Side-chain requirements for a minibinder against a Pedobacter 2'-5' RNA ligase

The site on this Pedobacter 2'-5' RNA ligase poses a mixed chemical problem. Arginines and histidines lie among nonpolar side chains and a loop rich in glycine and proline, so a binder must cover hydrophobic surface while satisfying the polar groups it buries. All structures and binding effects described here are computed, not measured.

Target sequence: MESLYLLAILPPAELSARIHAIRQECAEAFGTTAALRPPVHMTLAAPLRMDSAREDSLLRSLEAACNQSPFNIELENFSGFENTAVFINVKKTPQLSRLRQEIMRRLPVKGPVGPFHPHFTVAYRDIAEVYPMIMARYRRRKFFAAFVSSGFTLLKHDGQSWQRFHEFSFLAGPRQLSLDNLFA

Starting 67-residue minibinder: MDSDEMIDEAFEEIKNENSEEAKELISYYEEFKSIKKELGDDFDGDYAAPIYLMFKRVRKKILEKNR

Backbone model:
């Protein structure tokens, strides 16, 4: 049976609420209500379709992407994909880029690899007419936040909504260093 | 023009190209549309811009080849 899966980092509840409040502000001003439905998340890999019988194999493969320490996710200001979406920028650090690369190597489907633009969505879908006005409001607006990502989440769609299916955790410091010394 | 129209225009520009890169991208786009239809309101539109950029890159390579 085929199912849909999404790989993402979910921010802490307080930051999630701050971002959702910005989505609400945008919806009140410009009618961008579509962005109010999905939970606040940062996509690491676009949705993929996979036979659910392959779930255990996928989980084992993605565990190898967890061979790293927790790292900062830094949010800075607003940007947009012309007529498509307005979003909060996430700094593309070496650690985040490596995580994305390791995930993409381990996914069970082939496809073209596009550029990685990490972000948190503020408005999307049917915004072409209002996009210039949204950008006029947000382009110069300052926003700064950061959190430590200790892992990432595999979401599975149940036919109604995205559900947290599996949480992957990064390594906790000194134990990994000790293990590496034994095998180095 | 919204993201779907932008992607459809880019698709139309390359849909008859025979390169393996173009064929892979076209197949990926067809799968992407199927997933978008299945997800409905749960589809996050921020996936569209990377696809558009990939179509533009393939088109640029084709124009350089046929120059």
């Amino acid at each position: 049976m085929e199912s849909l899966y999404l790989l993402a980092i979910l921010p802490p509840a307080e930051l999630s609420a701050r971002i959702h409040a910005i989505r609400q502000e945008c919806a009140e001003a410009f009618g961008t209500t579509a962005a109010l439905r999905p939970p606040v998340h940062m996509t690491l890999a676009a949705p993929l379709r996979m036979d659910s019988a392959r779930e255990d194999s996928l989980l084992r493969s993605l565990e190898a992407a967890c061979n790293q320490s927790p790292f900062n996710i830094e949010l800075e200001n607003f940007s947009g994909f012309e007529n498509t979406a307005v979003f909060i920028n996430v700094k593309k650090t070496p650690q985040l880029s490596r995580l994305r690369q390791e995930i993409m190597r381990r996914l069970p489907v082939k496809g073209p690899v596009g550029p990685f633009h990490p972000h948190f969505t503020v408005a999307y879908r049917d915004i072409a007419e209002v996009y210039p006005m949204i950008m006029a409001r947000y382009r110069r607006r300052k926003f700064f936040a950061a959190f430590v990502s200790s892992g990432f989440t595999l979401l599975k769609h149940d036919g109604q909504s995205w559900q947290r299916f599996h949480e992957f955790s990064f390594l906790a410091g000194p134990r990994q260093l000790s293990l590496d010394n034994l095998f180095a | 023009m919204d993201s779907d129209e932008m992607i459809d225009e880019a698709f139309e520009e390359i849909k008859n190209e025979n390169s393996e890169e173009a064929k892979e991208l076209i197949s990926y786009y067809e799968e992407f549309k199927s997933i978008k239809k299945e997800l409905g309101d749960d589809f996050d539109g921020d996936y569209a811009a990377p696809i558009y950029l990939m179509f533009k890159r393939v088109r640029k390579k084709i124009l350089e080849k046929n120059r």

Each variant is built on and compared with the template, the best design up to that point. Edited residues always belong to the binder.

Variant 1 combines E30N, A49Q and L53Y. Ala49 packs against target Phe81 and Leu53 against target Pro115, while Glu30 has no steady contact. Predicted affinity increases, and this variant becomes the template. Gln49 and Tyr53 keep the same partners; their larger side chains may cover those rings better, although no edit is isolated.

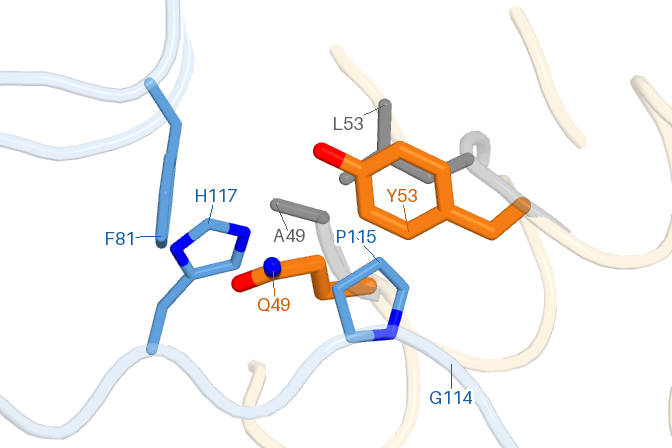
L53Y and A49Q are shown near Phe81 and Pro115, with old side chains gray, new ones orange and target residues blue. These views use one predicted model apiece and draw its polar contacts as dashes; the discussion ignores those that don't recur across predictions.

Variant 2 carries M1S, S3Q and E38W. Met1 grazes the target, Ser3 forms a backbone hydrogen bond with target Thr84, and Glu38 touches target Leu4 and pairs with target Arg49. The variant scores below the template. Trp38 packs more broadly but gives up the salt bridge, and Gln3 loses the backbone bond, suggesting that added packing does not repay these polar losses.

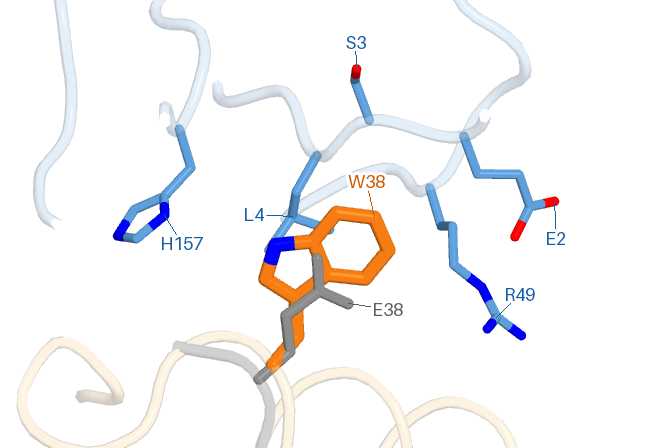
E38W is shown with target Leu4 and Arg49.

In variant 3, the edits are E24I, P50A and V58F. Only Pro50 has a steady partner, target Pro112. The set is expected to enhance affinity and is carried forward. Ala50 touches target Val113 as well as Pro112, perhaps fitting this loop more closely. Ile24 and Phe58 remain off the interface but could contribute indirectly.

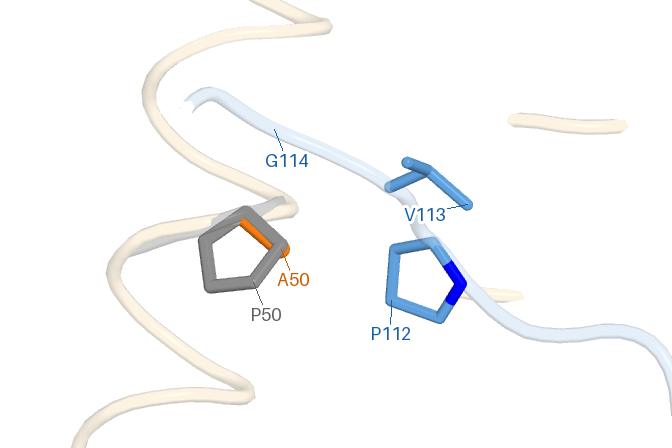
P50A is shown beside target Pro112, Val113 and Gly114.

Variant 4 introduces L39F, Y47F and A50I. Leu39 sits against target Leu4, Pro47, His157 and Trp162, Tyr47 against target Ala46 and Pro112, and Ala50 against the proline-rich loop. Predicted affinity decreases sharply. No reliable bound arrangement emerges, so crowding by the larger side chains is only a conjecture.

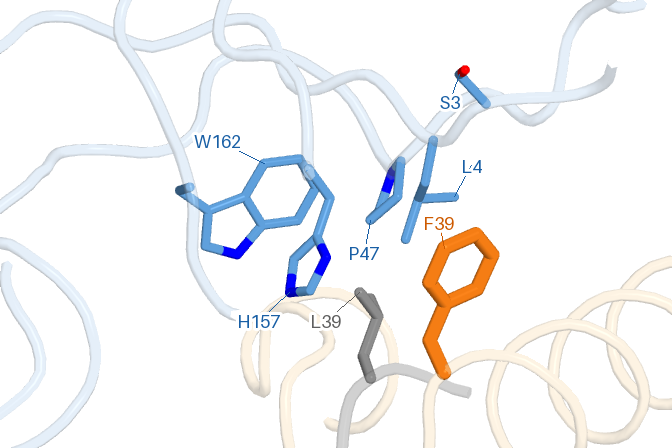
L39F is shown among target Leu4, Pro47, His157 and Trp162.

Variant 5 makes E38R, D41Q and D42E. Glu38, Asp41 and Asp42 form salt bridges with target Arg49, Arg125 and Arg37, respectively. It scores far below the template. The binder cannot be placed with confidence, plausibly because reversing one charge, removing another and extending a third spoils the match to the arginines.

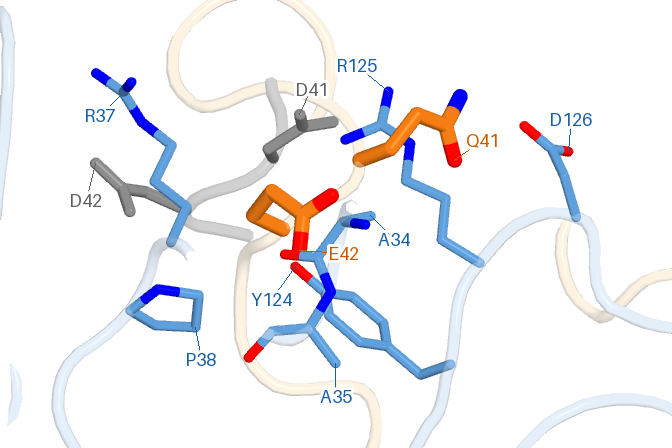
D42E and D41Q, laid onto the earlier design's pose, are shown near target Arg37, Tyr124 and Arg125.

S34Q, D42H and M54I make up variant 6. Ser34 hydrogen-bonds to target Arg49, Asp42 engages target Arg37, His157 and Trp162, and Met54 touches target Pro112. These edits are expected to reduce affinity greatly. The binding mode is again uncertain. As in variant 5, Asp42 is replaced, hinting that its short acidic side chain matters.

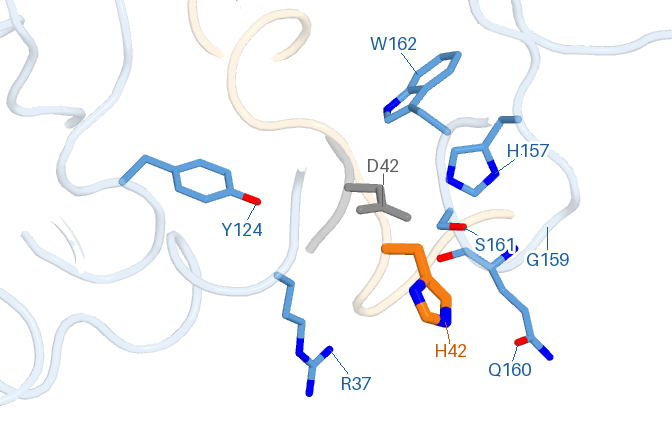
D42H is shown with target Arg37, His157 and Trp162.

Variant 7 contains D41N, D44E and Y47V. Asp41 pairs with target Arg125, and Tyr47 rests on target Ala46 and Pro112. Asp44, in the binder's loop, hydrogen-bonds to target His41 and Thr43 and packs on target Leu6 and Pro47. Predicted affinity decreases substantially. Asn41 offers a hydrogen bond in place of the salt bridge, Glu44 loses Thr43, and Val47 no longer reaches Pro112. Both charge and fit probably suffer.

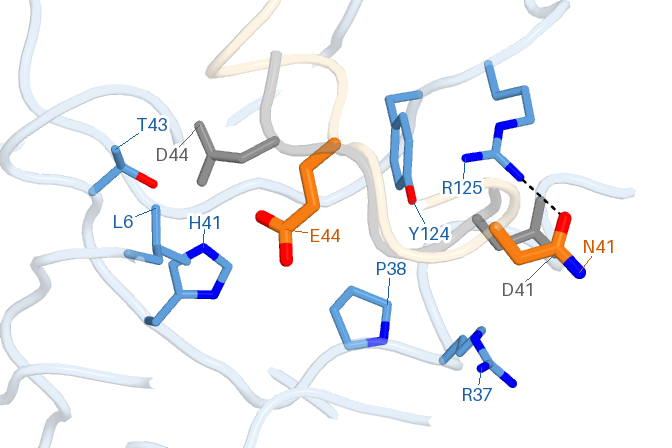
D44E and D41N are shown near target His41, Thr43 and Arg125.

Variant 8 tests D2G, Y28F and Y52F. Asp2 touches target Asn83 near the like-charged target Asp126. Tyr28 packs on target Gly111 and Pro112 and hydrogen-bonds to the Gly111 backbone; Tyr52 has no steady partner. The result scores far below the template. Phe28 keeps the packing without the bond, and Gly2 only brushes the target, but these modest changes do not explain so large a drop.

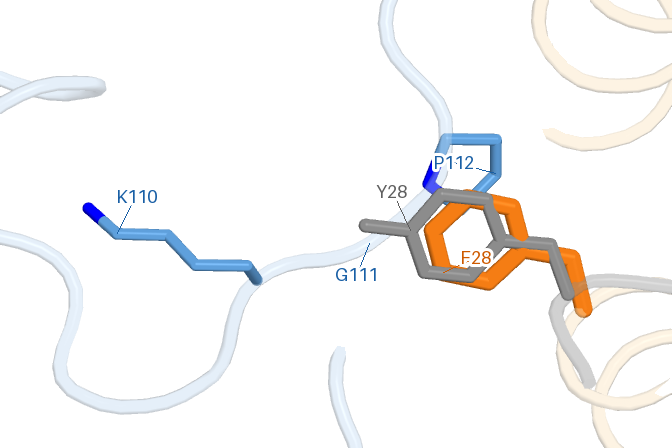
Y28F is shown beside target Gly111 and Pro112.

Variant 9 brings together Y28H, I35L and I51L. Tyr28 contacts the target as just described, Ile35 touches target Leu4, and Ile51 touches target Pro112. This combination scores above the template and replaces it. All packing partners persist, and His28 also lacks the Gly111 bond, which therefore appears dispensable. The contacts leave the gain unexplained.

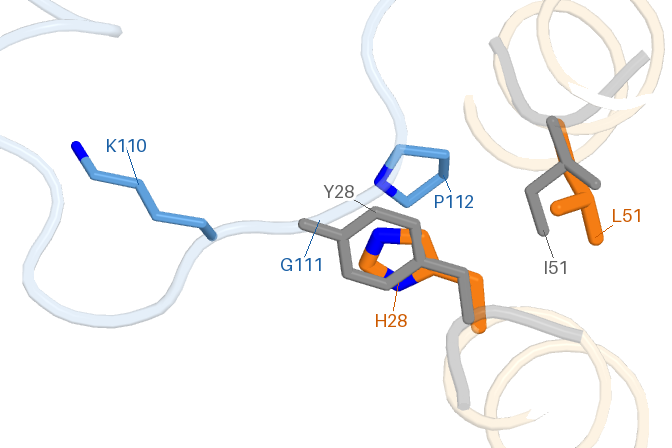
Y28H and I51L are shown with target Lys110, Gly111 and Pro112.

Variant 10 applies L35M, F43M and Y53I. Leu35 packs on target Leu4, the Phe43 backbone bonds to target Tyr124, and Tyr53 covers target Gly114 and Pro115. Predicted affinity is essentially unchanged, and the template stays. Met35 additionally reaches target Pro47 and Leu48, Met43 keeps the backbone bond, and Ile53 retains Pro115. These positions seem to tolerate other nonpolar side chains, though opposing effects could cancel.

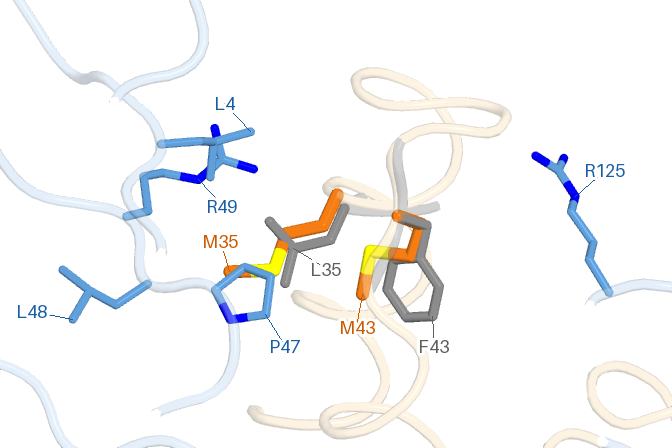
L35M and F43M are shown near target Leu4, Pro47 and Arg125.

In variant 11, H28L, A50P and Y53F alter residues that line the target loop from Gly111 to Pro115. A large decrease in affinity is predicted. Leu28 barely reaches the loop, Pro50 shifts to target Gly114, and Phe53 moves to target Phe81 and His117. Because Pro50 was present in earlier templates, the combination may be what unseats this face.

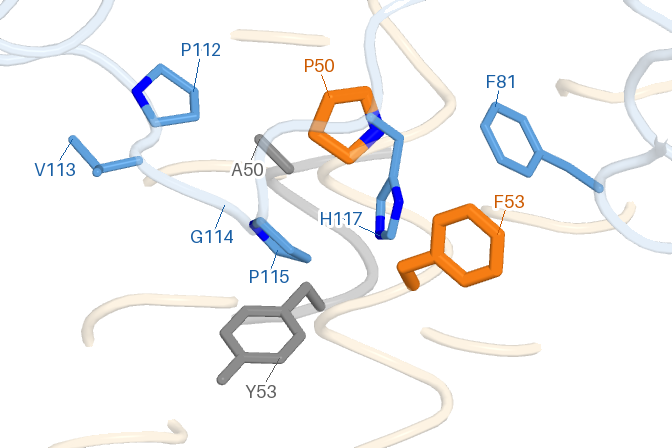
Y53F and A50P are shown with target Phe81, Pro112, Pro115 and His117.

Variant 12 comprises M1I, D41L and D44Y. Met1 is peripheral, whereas Asp41 pairs with target Arg125 and Asp44 bonds to target His41 and Thr43. It scores far below the template. Leu41 merely packs on Arg125, and Tyr44 lies against target Tyr124 without the aspartate's hydrogen bonds. Hydrophobic bulk seems a poor substitute for these carboxylates.

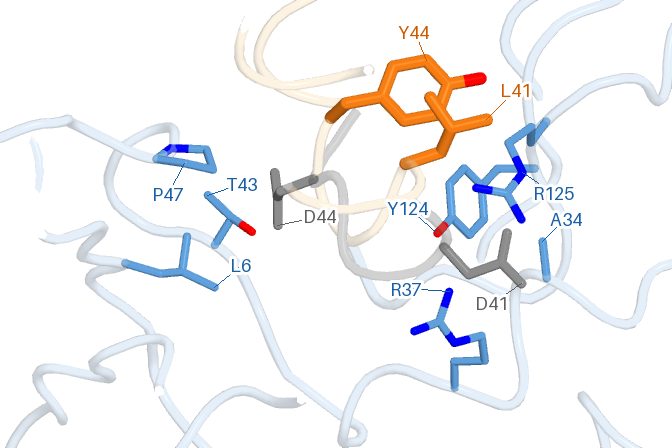
D41L and D44Y are shown among target His41's neighbours Thr43, Tyr124 and Arg125.

Variant 13 combines D44E, A50I and Y53K. Asp44 sits by target His41 and Thr43, while Ala50 and Tyr53 face the proline-rich loop. The edits are expected to reduce affinity markedly. Glu44 keeps its hydrogen bonds but loses packing on target Leu6 and Pro47, Ile50 retains its partners, and Lys53 disengages. The extra length at position 44 and the uncovered target Pro115 are both plausible causes.

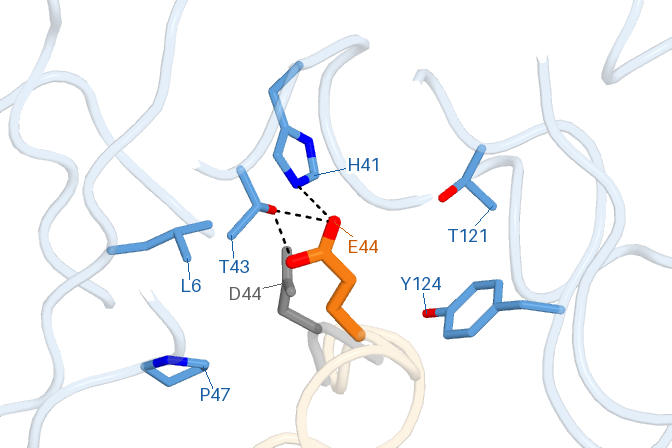
D44E is shown with target Leu6, His41, Thr43 and Pro47.

Variant 14 carries L35Y, G40P and D41A. Leu35 touches target Leu4, and both the Gly40 backbone and the Asp41 side chain engage target Arg125. Predicted affinity decreases steeply. No dependable complex is modelled; proline may distort the binder's loop, and alanine cannot form the salt bridge.

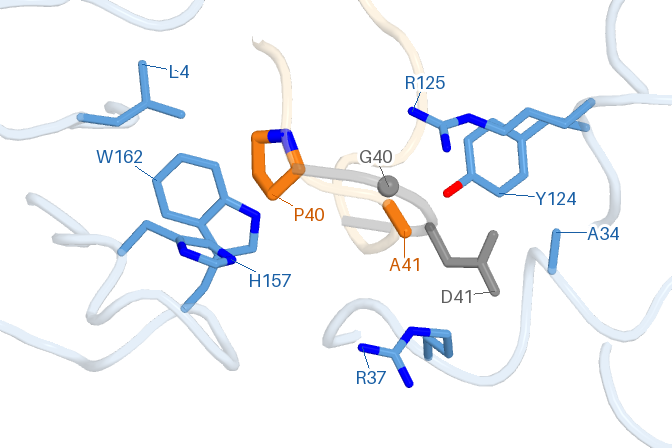
D41A and G40P are shown near target Arg37, Tyr124 and Arg125.

Variant 15 introduces D2S, D46N and A50E. Asp2 touches target Thr84, Asp46 target Thr43, and Ala50 target Pro112 and Val113. The design scores far below the template. Ser2 makes only slight contact, and Asn46 adds target His119. Glu50 leaves the loop for a salt bridge with target Arg100, while binder His28 loses Pro112, suggesting that the new ion pair costs nonpolar packing.

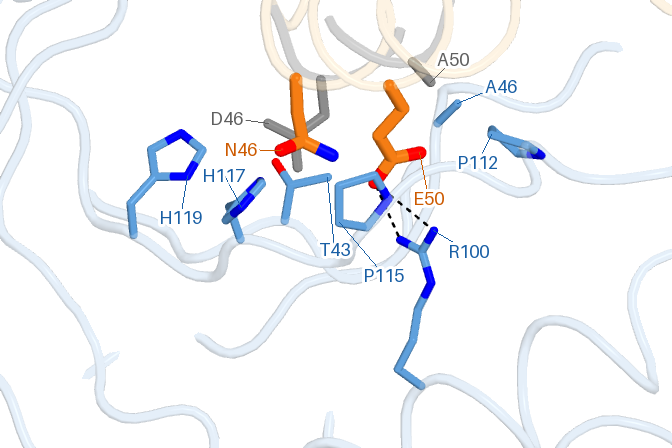
A50E and D46N are shown with target Thr43, Arg100, Pro112 and His119.

Variant 16 makes M1V, D44Y and A50V. Met1 skims the target, Asp44 bonds to target His41 and Thr43, and Ala50 meets target Pro112 and Val113. A large reduction in affinity is expected. Val50 keeps its partners, and Val1 remains marginal. Tyr44 packs on target Leu6, Pro38, His41 and Trp162 but forfeits the hydrogen bonds, the likeliest liability.

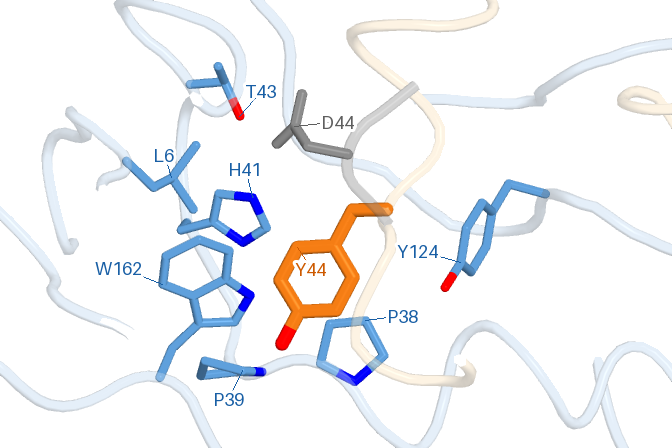
D44Y is shown among target Leu6, Pro38, His41 and Trp162.

The best design overall is variant 9, which carries E24I, Y28H, E30N, I35L, A49Q, P50A, I51L, Y53Y's tyrosine from L53Y, and V58F. It scores far above the starting design, with a confidently predicted interface.

Final sequence: MDSDEMIDEAFEEIKNENSEEAKILISHYNEFKSLKKELGDDFDGDYAQALYYMFKRFRKKILEKNR

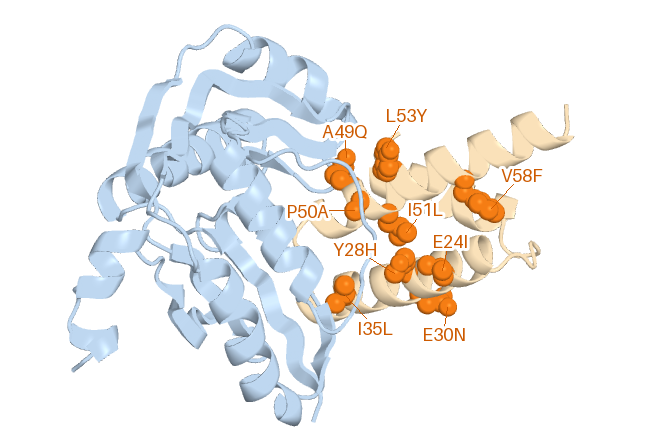
The final complex shows the target in pale blue, the binder in pale orange and side chains differing from the start as orange spheres.

Although no edit is tested alone, the predictions favor a binder loop with short acidic side chains: Asp41 for target Arg125, Asp42 for target Arg37 and His157, and Asp44 for target His41 and Thr43. Every variant replacing one of them scores far below its template, even when glutamate preserves the charge. Binder Glu31, Ser34 and Glu38 supply polar partners for target Arg49.

Around this polar center, the predictions favor fitted packing: binder Leu35 and Leu39 on target Leu4, Gln49 on target Phe81, and His28, Tyr47, a small Ala50, Leu51, Met54 and Tyr53 along the proline-rich loop. Methionine at 35 and isoleucine at 53 appear tolerated. They disfavor lengthening or neutralizing the loop aspartates, trading their polar contacts for bulk, and placing charges at binder positions 50 and 53.